The starting design is a 74-residue helical minibinder set against a bacterial HicB-like antitoxin domain protein.

Target: MTKPKGKRKQRVRKIVTKYTVLIERDEETGQYCVSVPALPGCFTYGDTLEEAITNAEECIRGFLEASQKVGLPIPIEIELPVEALVIDE

Starting design: SSLFRRSFARMEEKLAKVIKERLKKGDPKEEIISDLRDVYEINVKTNPRIKEELKKEWDKIIADFEELIDELQQ

Modelled complex:
């Protein structure tokens, strides 16, 4: 029986997930600055909102690739549907 | 901007934990530093708009981690 080298791979599925992005307009430059709360250090910007969104997708992809190389954990963000009772009156 | 700098500082804290764990596993310093340089290169490739800001911050980060590793291996 061979000793496993490092941690044995568990039953893990690759998950295509989403990440919340924050887009803020810089009032001095008019640029749309993008940050990703789950991925500290993942930043970009665009001259238009559409460009900022496109740049964010590429920045996130690169950040996840880089995280794998250096050993940073890749967080998973999911939406949890939560129902709550709202009392009117 | 201060949001950019704070986000980068948070990333640096997470990296410090990873580097300490890798040193405990026996990863050599040169492999860890090479991976950090790869992170920089990937970030520049996928985010060239902030190349100058990235270079400034990553030069400092890599120098800091080289020093940290040297201190931890004494």
């Amino acid at each position: 029986m061979t000793k496993p080298k490092g941690k044995r791979k568990q039953r893990v599925r690759k998950i295509v997930t989403k990440y919340t992005v924050l887009i803020e307009r810089d009032e001095e430059t008019g640029q749309y600055c993008v940050s990703v709360p789950a991925l500290p250090g993942c930043f970009t910007y665009g001259d238009t909102l559409e460009e900022a969104i496109t740049n964010a997708e590429e920045c996130i992809r690169g950040f996840l690739e880089a995280s794998q190389k250096v050993g940073l954990p890749i967080p998973i963000e999911i939406e949890l549907p939560v129902e709550a009772l709202v009392i009117d009156e | 901007s201060s949001l950019f700098r704070r986000s980068f500082a948070r990333m640096e804290e997470k990296l410090a934990k990873v580097i300490k764990e890798r040193l405990k596993k026996g990863d050599p310093k040169e492999e860890i530093i090479s991976d950090l340089r790869d992170v920089y290169e990937i970030n520049v490739k996928t985010n060239p708009r902030i190349k100058e800001e990235l270079k400034k911050e990553w030069d400092k980060i890599i120098a800091d981690f080289e020093e940290l590793i040297d201190e931890l291996q004494q």

The binder's first helix runs past target Phe43, Pro40 and Leu72. Its second lies along the target helix bearing Ala66 and Val70, and the following loop meets the strand from Phe43 to Tyr45. All structures and outcomes here come from computed models of the interface, not from measurement.

Q: What do Lys14Glu and Ile50Arg do to this binder?

A: The candidate performs about the same in silico and is set aside. Lys14 rests on target Pro40, whereas glutamate only grazes Leu72 and Pro73. Arg50 keeps isoleucine's packing on target Phe43 and Tyr45, plausibly through its hydrocarbon stem.

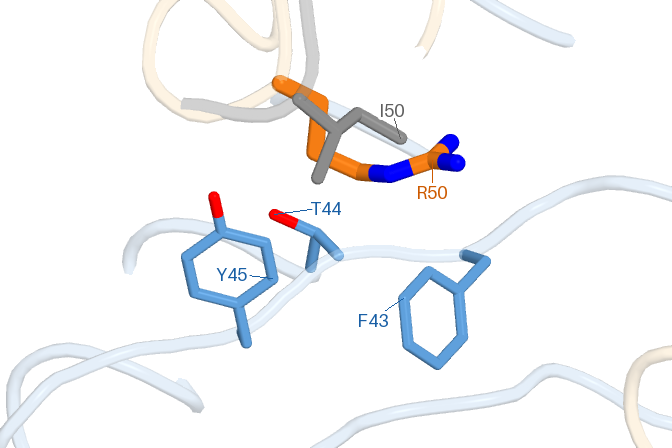
Ile50Arg by target Phe43, Thr44 and Tyr45, with the old side chain gray, the new orange and the target blue. Dashes in these pictures mark polar contacts in a single prediction; the description keeps to bonds found in a majority of the models.

Q: What about Leu36Trp with Asn43Ile?

A: This pair badly underperforms in silico, with no reliable placement on the target. Leu36, in the second helix, normally lies against target Val70, where tryptophan may not fit. Binder Asn43 only brushes the target helix, but its replacement could also matter.

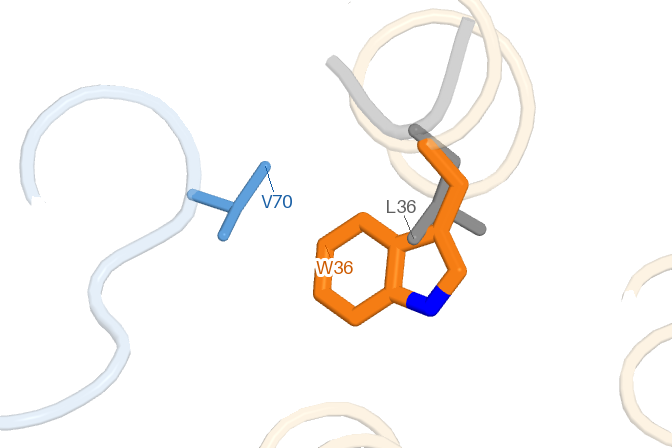
Leu36Trp beside target Val70.

Q: And Leu15Ile with Ile50Trp?

A: Again the candidate underperforms severely, and its position is uncertain. Branching near the backbone could disturb Leu15's fit against target Val70 and Leu72, while tryptophan may crowd Phe43 and Tyr45.

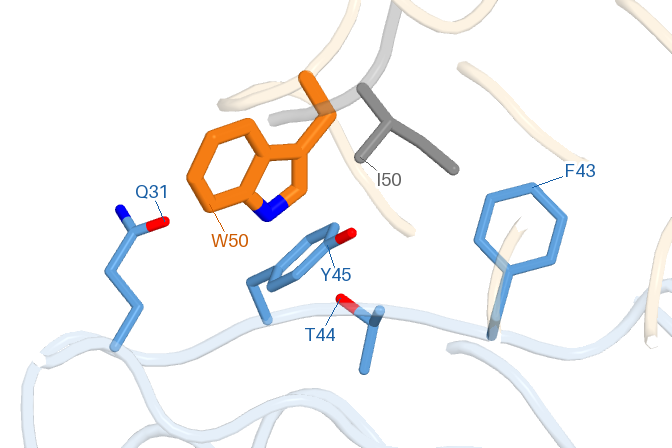
Ile50Trp near target Gln31, Phe43, Thr44 and Tyr45.

Q: How do Val18Met and Ile50Val fare?

A: They underperform in silico. In the first helix, Met18 trades target Gly71 for Val70, which binder Leu15 stops touching. Val50 keeps both aromatic partners, so the rearrangement near 18 is a possible, unproven cause.

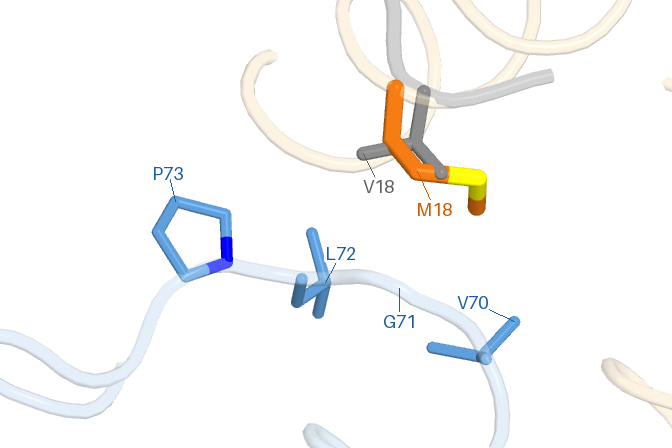
Val18Met against target Val70, Gly71, Leu72 and Pro73.

Q: What follows from Leu3Lys and Leu36Gln?

A: The candidate falls far short in silico, and no dependable complex emerges. Leu3 ordinarily touches target Phe43, and Leu36 touches Val70. Both nonpolar contacts are handed to polar side chains, so either could be responsible.

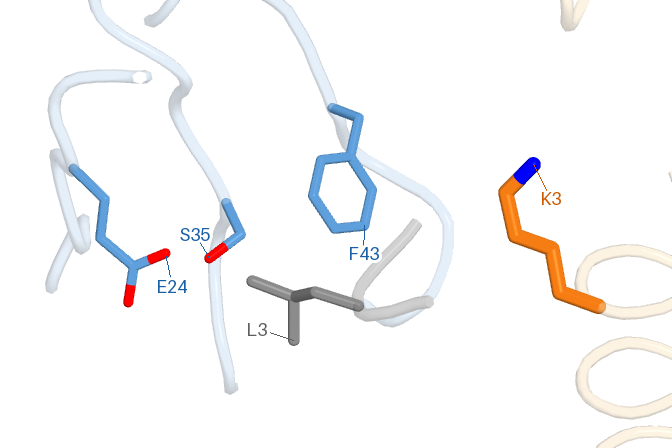
Leu3Lys, laid onto the earlier pose, near target Glu24, Ser35 and Phe43.

Q: Suppose we make Phe4Val and Asn47Arg?

A: The result underperforms heavily, without a trustworthy pose. Valine may be too short to replace Phe4 against target Phe43. In the loop, Asn47 hydrogen-bonds to target Thr44 and the Phe43 backbone, a close arrangement that long arginine probably cannot copy.

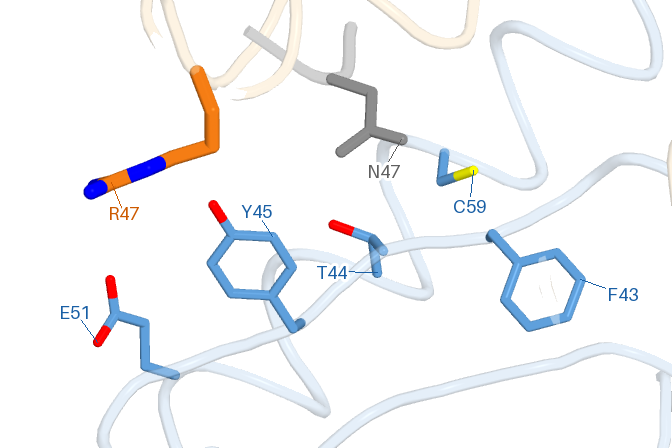
Asn47Arg, laid onto the earlier pose, near target Phe43, Thr44, Tyr45, Glu51 and Cys59.

Q: What happens with Met11Ile and Asp38Asn?

A: Together they underperform by a wide margin, leaving the docking uncertain. Flexible Met11 reaches target Pro40, Gly41 and Phe63, which branched isoleucine may not manage. Asparagine also lacks the charge for Asp38's salt bridge to target Lys69.

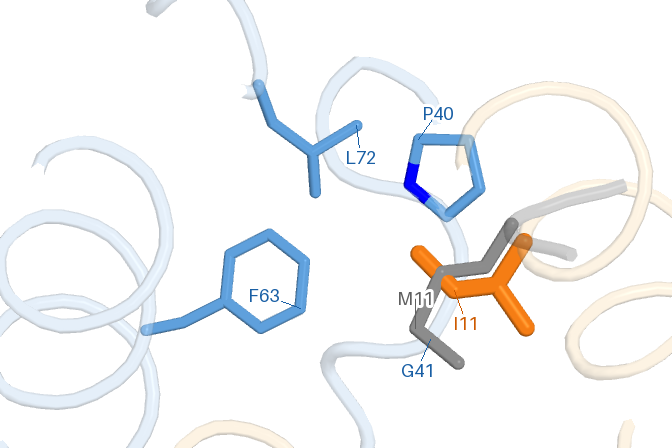
Met11Ile among target Pro40, Gly41, Phe63 and Leu72.

Q: How about Phe8Leu with Ile42Asp?

A: This candidate also greatly underperforms, with no credible placement. Phe8 normally covers target Gly41, and Ile42 covers Gly62, Glu65 and Ala66. Putting a carboxylate on that largely nonpolar patch, near a glutamate, is probably costly, though Leu8 may contribute.

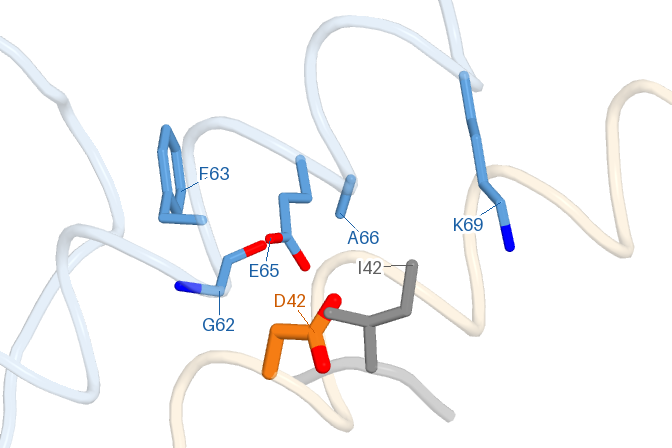
Ile42Asp facing target Gly62, Phe63, Glu65, Ala66 and Lys69.

Q: What do Phe4Leu and Val39Ile bring?

A: They outperform the start in silico, giving a new best design so far. Leu4 still meets target Phe43, now joined by binder Phe8. In the second helix, Ile39 keeps valine's partners, target Ala66 and Val70, and adds Phe63 and Ser67. Repacking at either site could explain the gain.

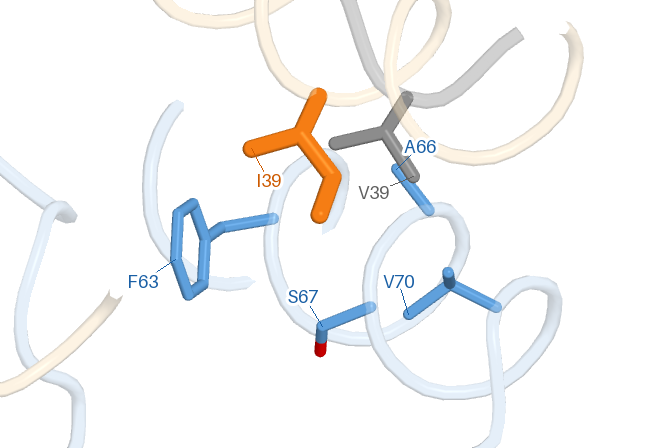
Val39Ile against target Phe63, Ala66, Ser67 and Val70.

Q: On that design, what about Leu15Met and Arg22Val?

A: The candidate underperforms drastically and has no reliable pose. Valine cannot supply Arg22's side-chain hydrogen bond to the target Val70 backbone, and methionine may fit Val70 and Leu72 less well than Leu15.

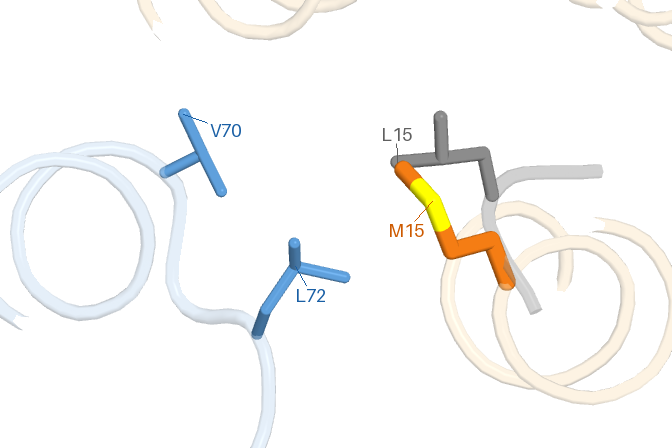
Leu15Met beside target Val70 and Leu72.

Q: And if Leu15Met comes with Phe8Tyr?

A: This pairing underperforms in silico. Tyr8 retains phenylalanine's contacts with target Gly41 and Phe43, but Met15 loses Val70 and scarcely reaches Leu72. Binder Ile39 also leaves target Ala66 and Val70, suggesting that this patch loosens.

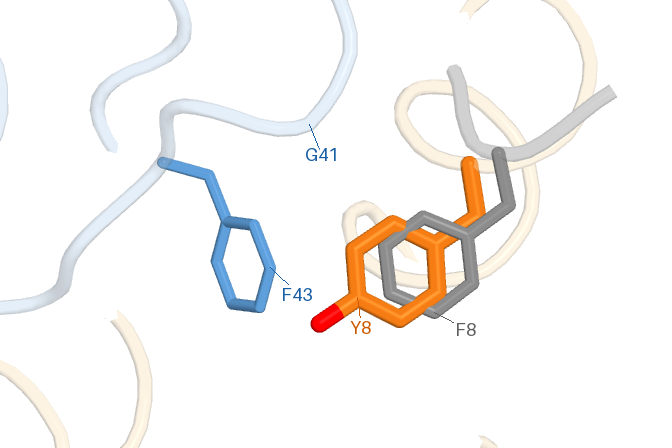
Phe8Tyr by target Gly41 and Phe43.

Q: What comes of Leu3Lys with Thr46Ser?

A: The candidate outperforms in silico and becomes the best design so far. Leu3, by now only skimming target Glu24 and Ser35, gives way to a lysine that forms a salt bridge with Glu24. Ser46, ending the second helix, keeps threonine's backbone hydrogen bond to target Thr44 and its contact with Cys59. The new charge pair may explain the gain. It also casts suspicion on Leu36Gln in the earlier pairing, although the backgrounds differ.

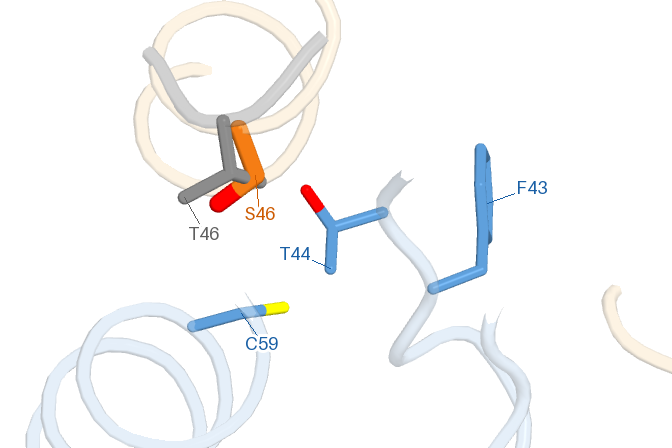
Thr46Ser near target Phe43, Thr44 and Cys59.

Q: How do Val18Ile and Arg22Leu compare?

A: They underperform sharply, and the pose becomes doubtful. Val18 ordinarily sits on target Gly71 and Leu72, perhaps with little spare room. Leucine at 22 cannot make arginine's hydrogen bond to the target Val70 backbone.

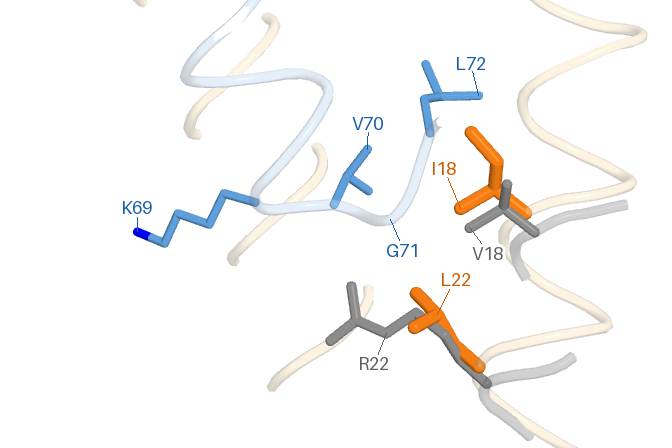
Val18Ile and Arg22Leu, laid onto the earlier pose, near target Lys69, Val70, Gly71 and Leu72.

Q: What if Val18Ile accompanies Leu4Ile?

A: Once more the candidate underperforms badly, with no dependable placement. Both changes are subtle, but Leu4 on target Phe43 and Val18 on Gly71 and Leu72 may depend on exact shape. Every enlargement at 18 has accompanied a decline, though never as a lone mutation.

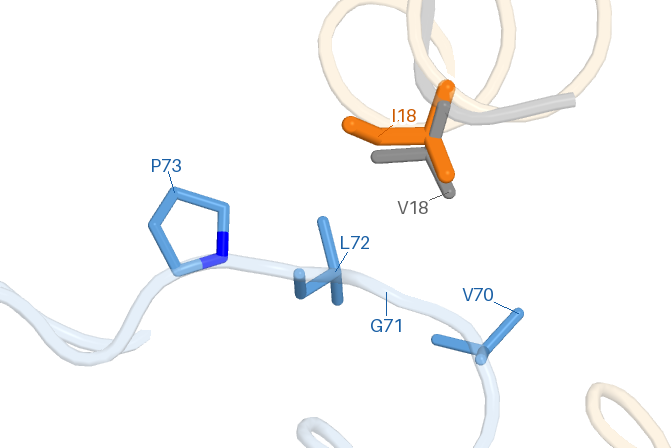
Val18Ile against target Val70, Gly71, Leu72 and Pro73.

Q: What do Arg49Lys and Leu54Phe change?

A: In silico, the pair underperforms markedly. Loop residue Arg49 hydrogen-bonds to target Tyr45 and forms a salt bridge with Asp47, while lysine merely rests on Tyr45. Keeping the charge is apparently no substitute for arginine's reach and multiple donors. Phe54, in the third helix, still touches target Phe43, but its bulk may contribute.

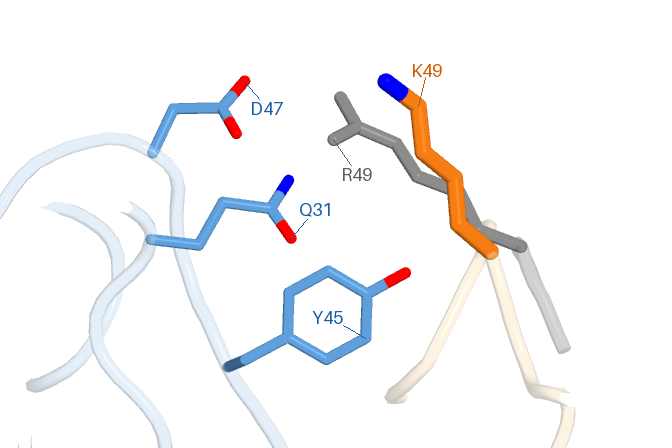
Arg49Lys near target Gln31, Tyr45 and Asp47.

Q: And Asn47Glu with Leu54Tyr?

A: This candidate underperforms by far, and the model cannot place it reliably. Glutamate has no side-chain donor to replace Asn47's hydrogen bond to the target Phe43 backbone. Tyrosine may also crowd the spot where Leu54 meets that residue.

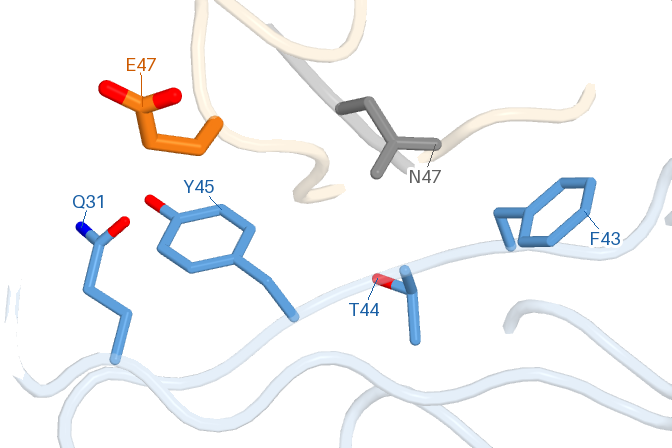
Asn47Glu near target Gln31, Phe43, Thr44 and Tyr45.

Q: What happens with Ile39Ala and Ile50Ala?

A: The candidate outperforms in silico and takes over as the best design so far. Ala39 keeps target Ala66 but gives up Phe63 and Val70, while binder Met11 regains Phe63. Ala50 nestles against target Phe43 and Tyr45, where isoleucine had only grazed Phe43. Smaller side chains may let the surfaces settle differently, but since enlarging 39 also accompanied a gain, size alone is no explanation.

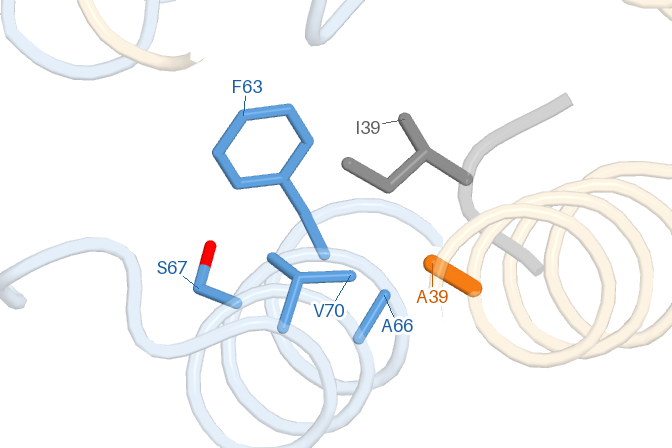
Ile39Ala facing target Phe63, Ala66, Ser67 and Val70.

Q: What about Ile42Val with Glu53Arg?

A: They perform on a par in silico, so neither is kept. Val42 holds target Gly62, Glu65 and Ala66 and adds Lys69, though binder Asp38 loses its salt bridge there. In the third helix, Arg53 keeps target Phe43 but drops glutamate's packing and hydrogen bond with Tyr45. The contacts do not explain why these losses cost so little.

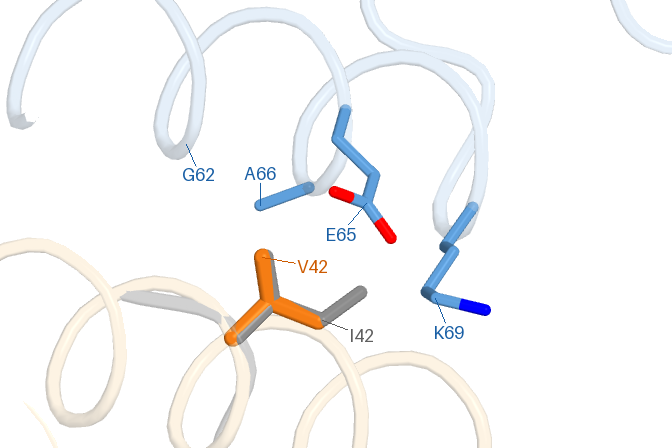
Ile42Val by target Gly62, Glu65, Ala66 and Lys69.

The best design overall carries Leu3Lys, Phe4Leu, Val39Ala, Thr46Ser and Ile50Ala. It far outperforms the start in silico, with a confidently predicted interface.

Final design: SSKLRRSFARMEEKLAKVIKERLKKGDPKEEIISDLRDAYEINVKSNPRAKEELKKEWDKIIADFEELIDELQQ

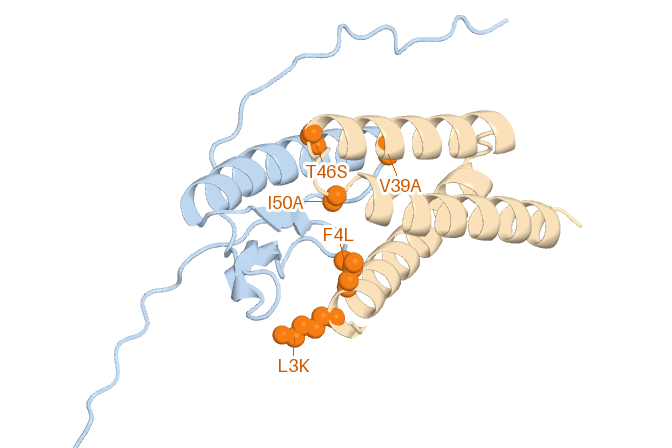
The final complex, target pale blue and binder pale orange, with side chains that differ from the start as orange spheres.

What, then, does this target want? The predictions favor well-fitted nonpolar side chains: binder Leu4, Phe8 and Leu54 around target Phe43, Met11 between Pro40 and Phe63, Leu15 and Val18 at the Val70 to Leu72 stretch, and isoleucine or valine at 42 over Gly62 and Ala66. Alanine serves at binder positions 39 and 50.

Around that packing, they favor specific polar links from binder to target: Lys3 to Glu24, Arg22 to the Val70 backbone, Asp38 to Lys69, Asn47 to the strand, and Arg49 to Asp47 and Glu51. They disfavor replacing binder residues 15, 18, 22, 36 or 47, putting valine or isoleucine at 4, placing aspartate at 42, or adding large rings at 50 and 54. Because every mutation comes paired with another, these single-position preferences remain inferences.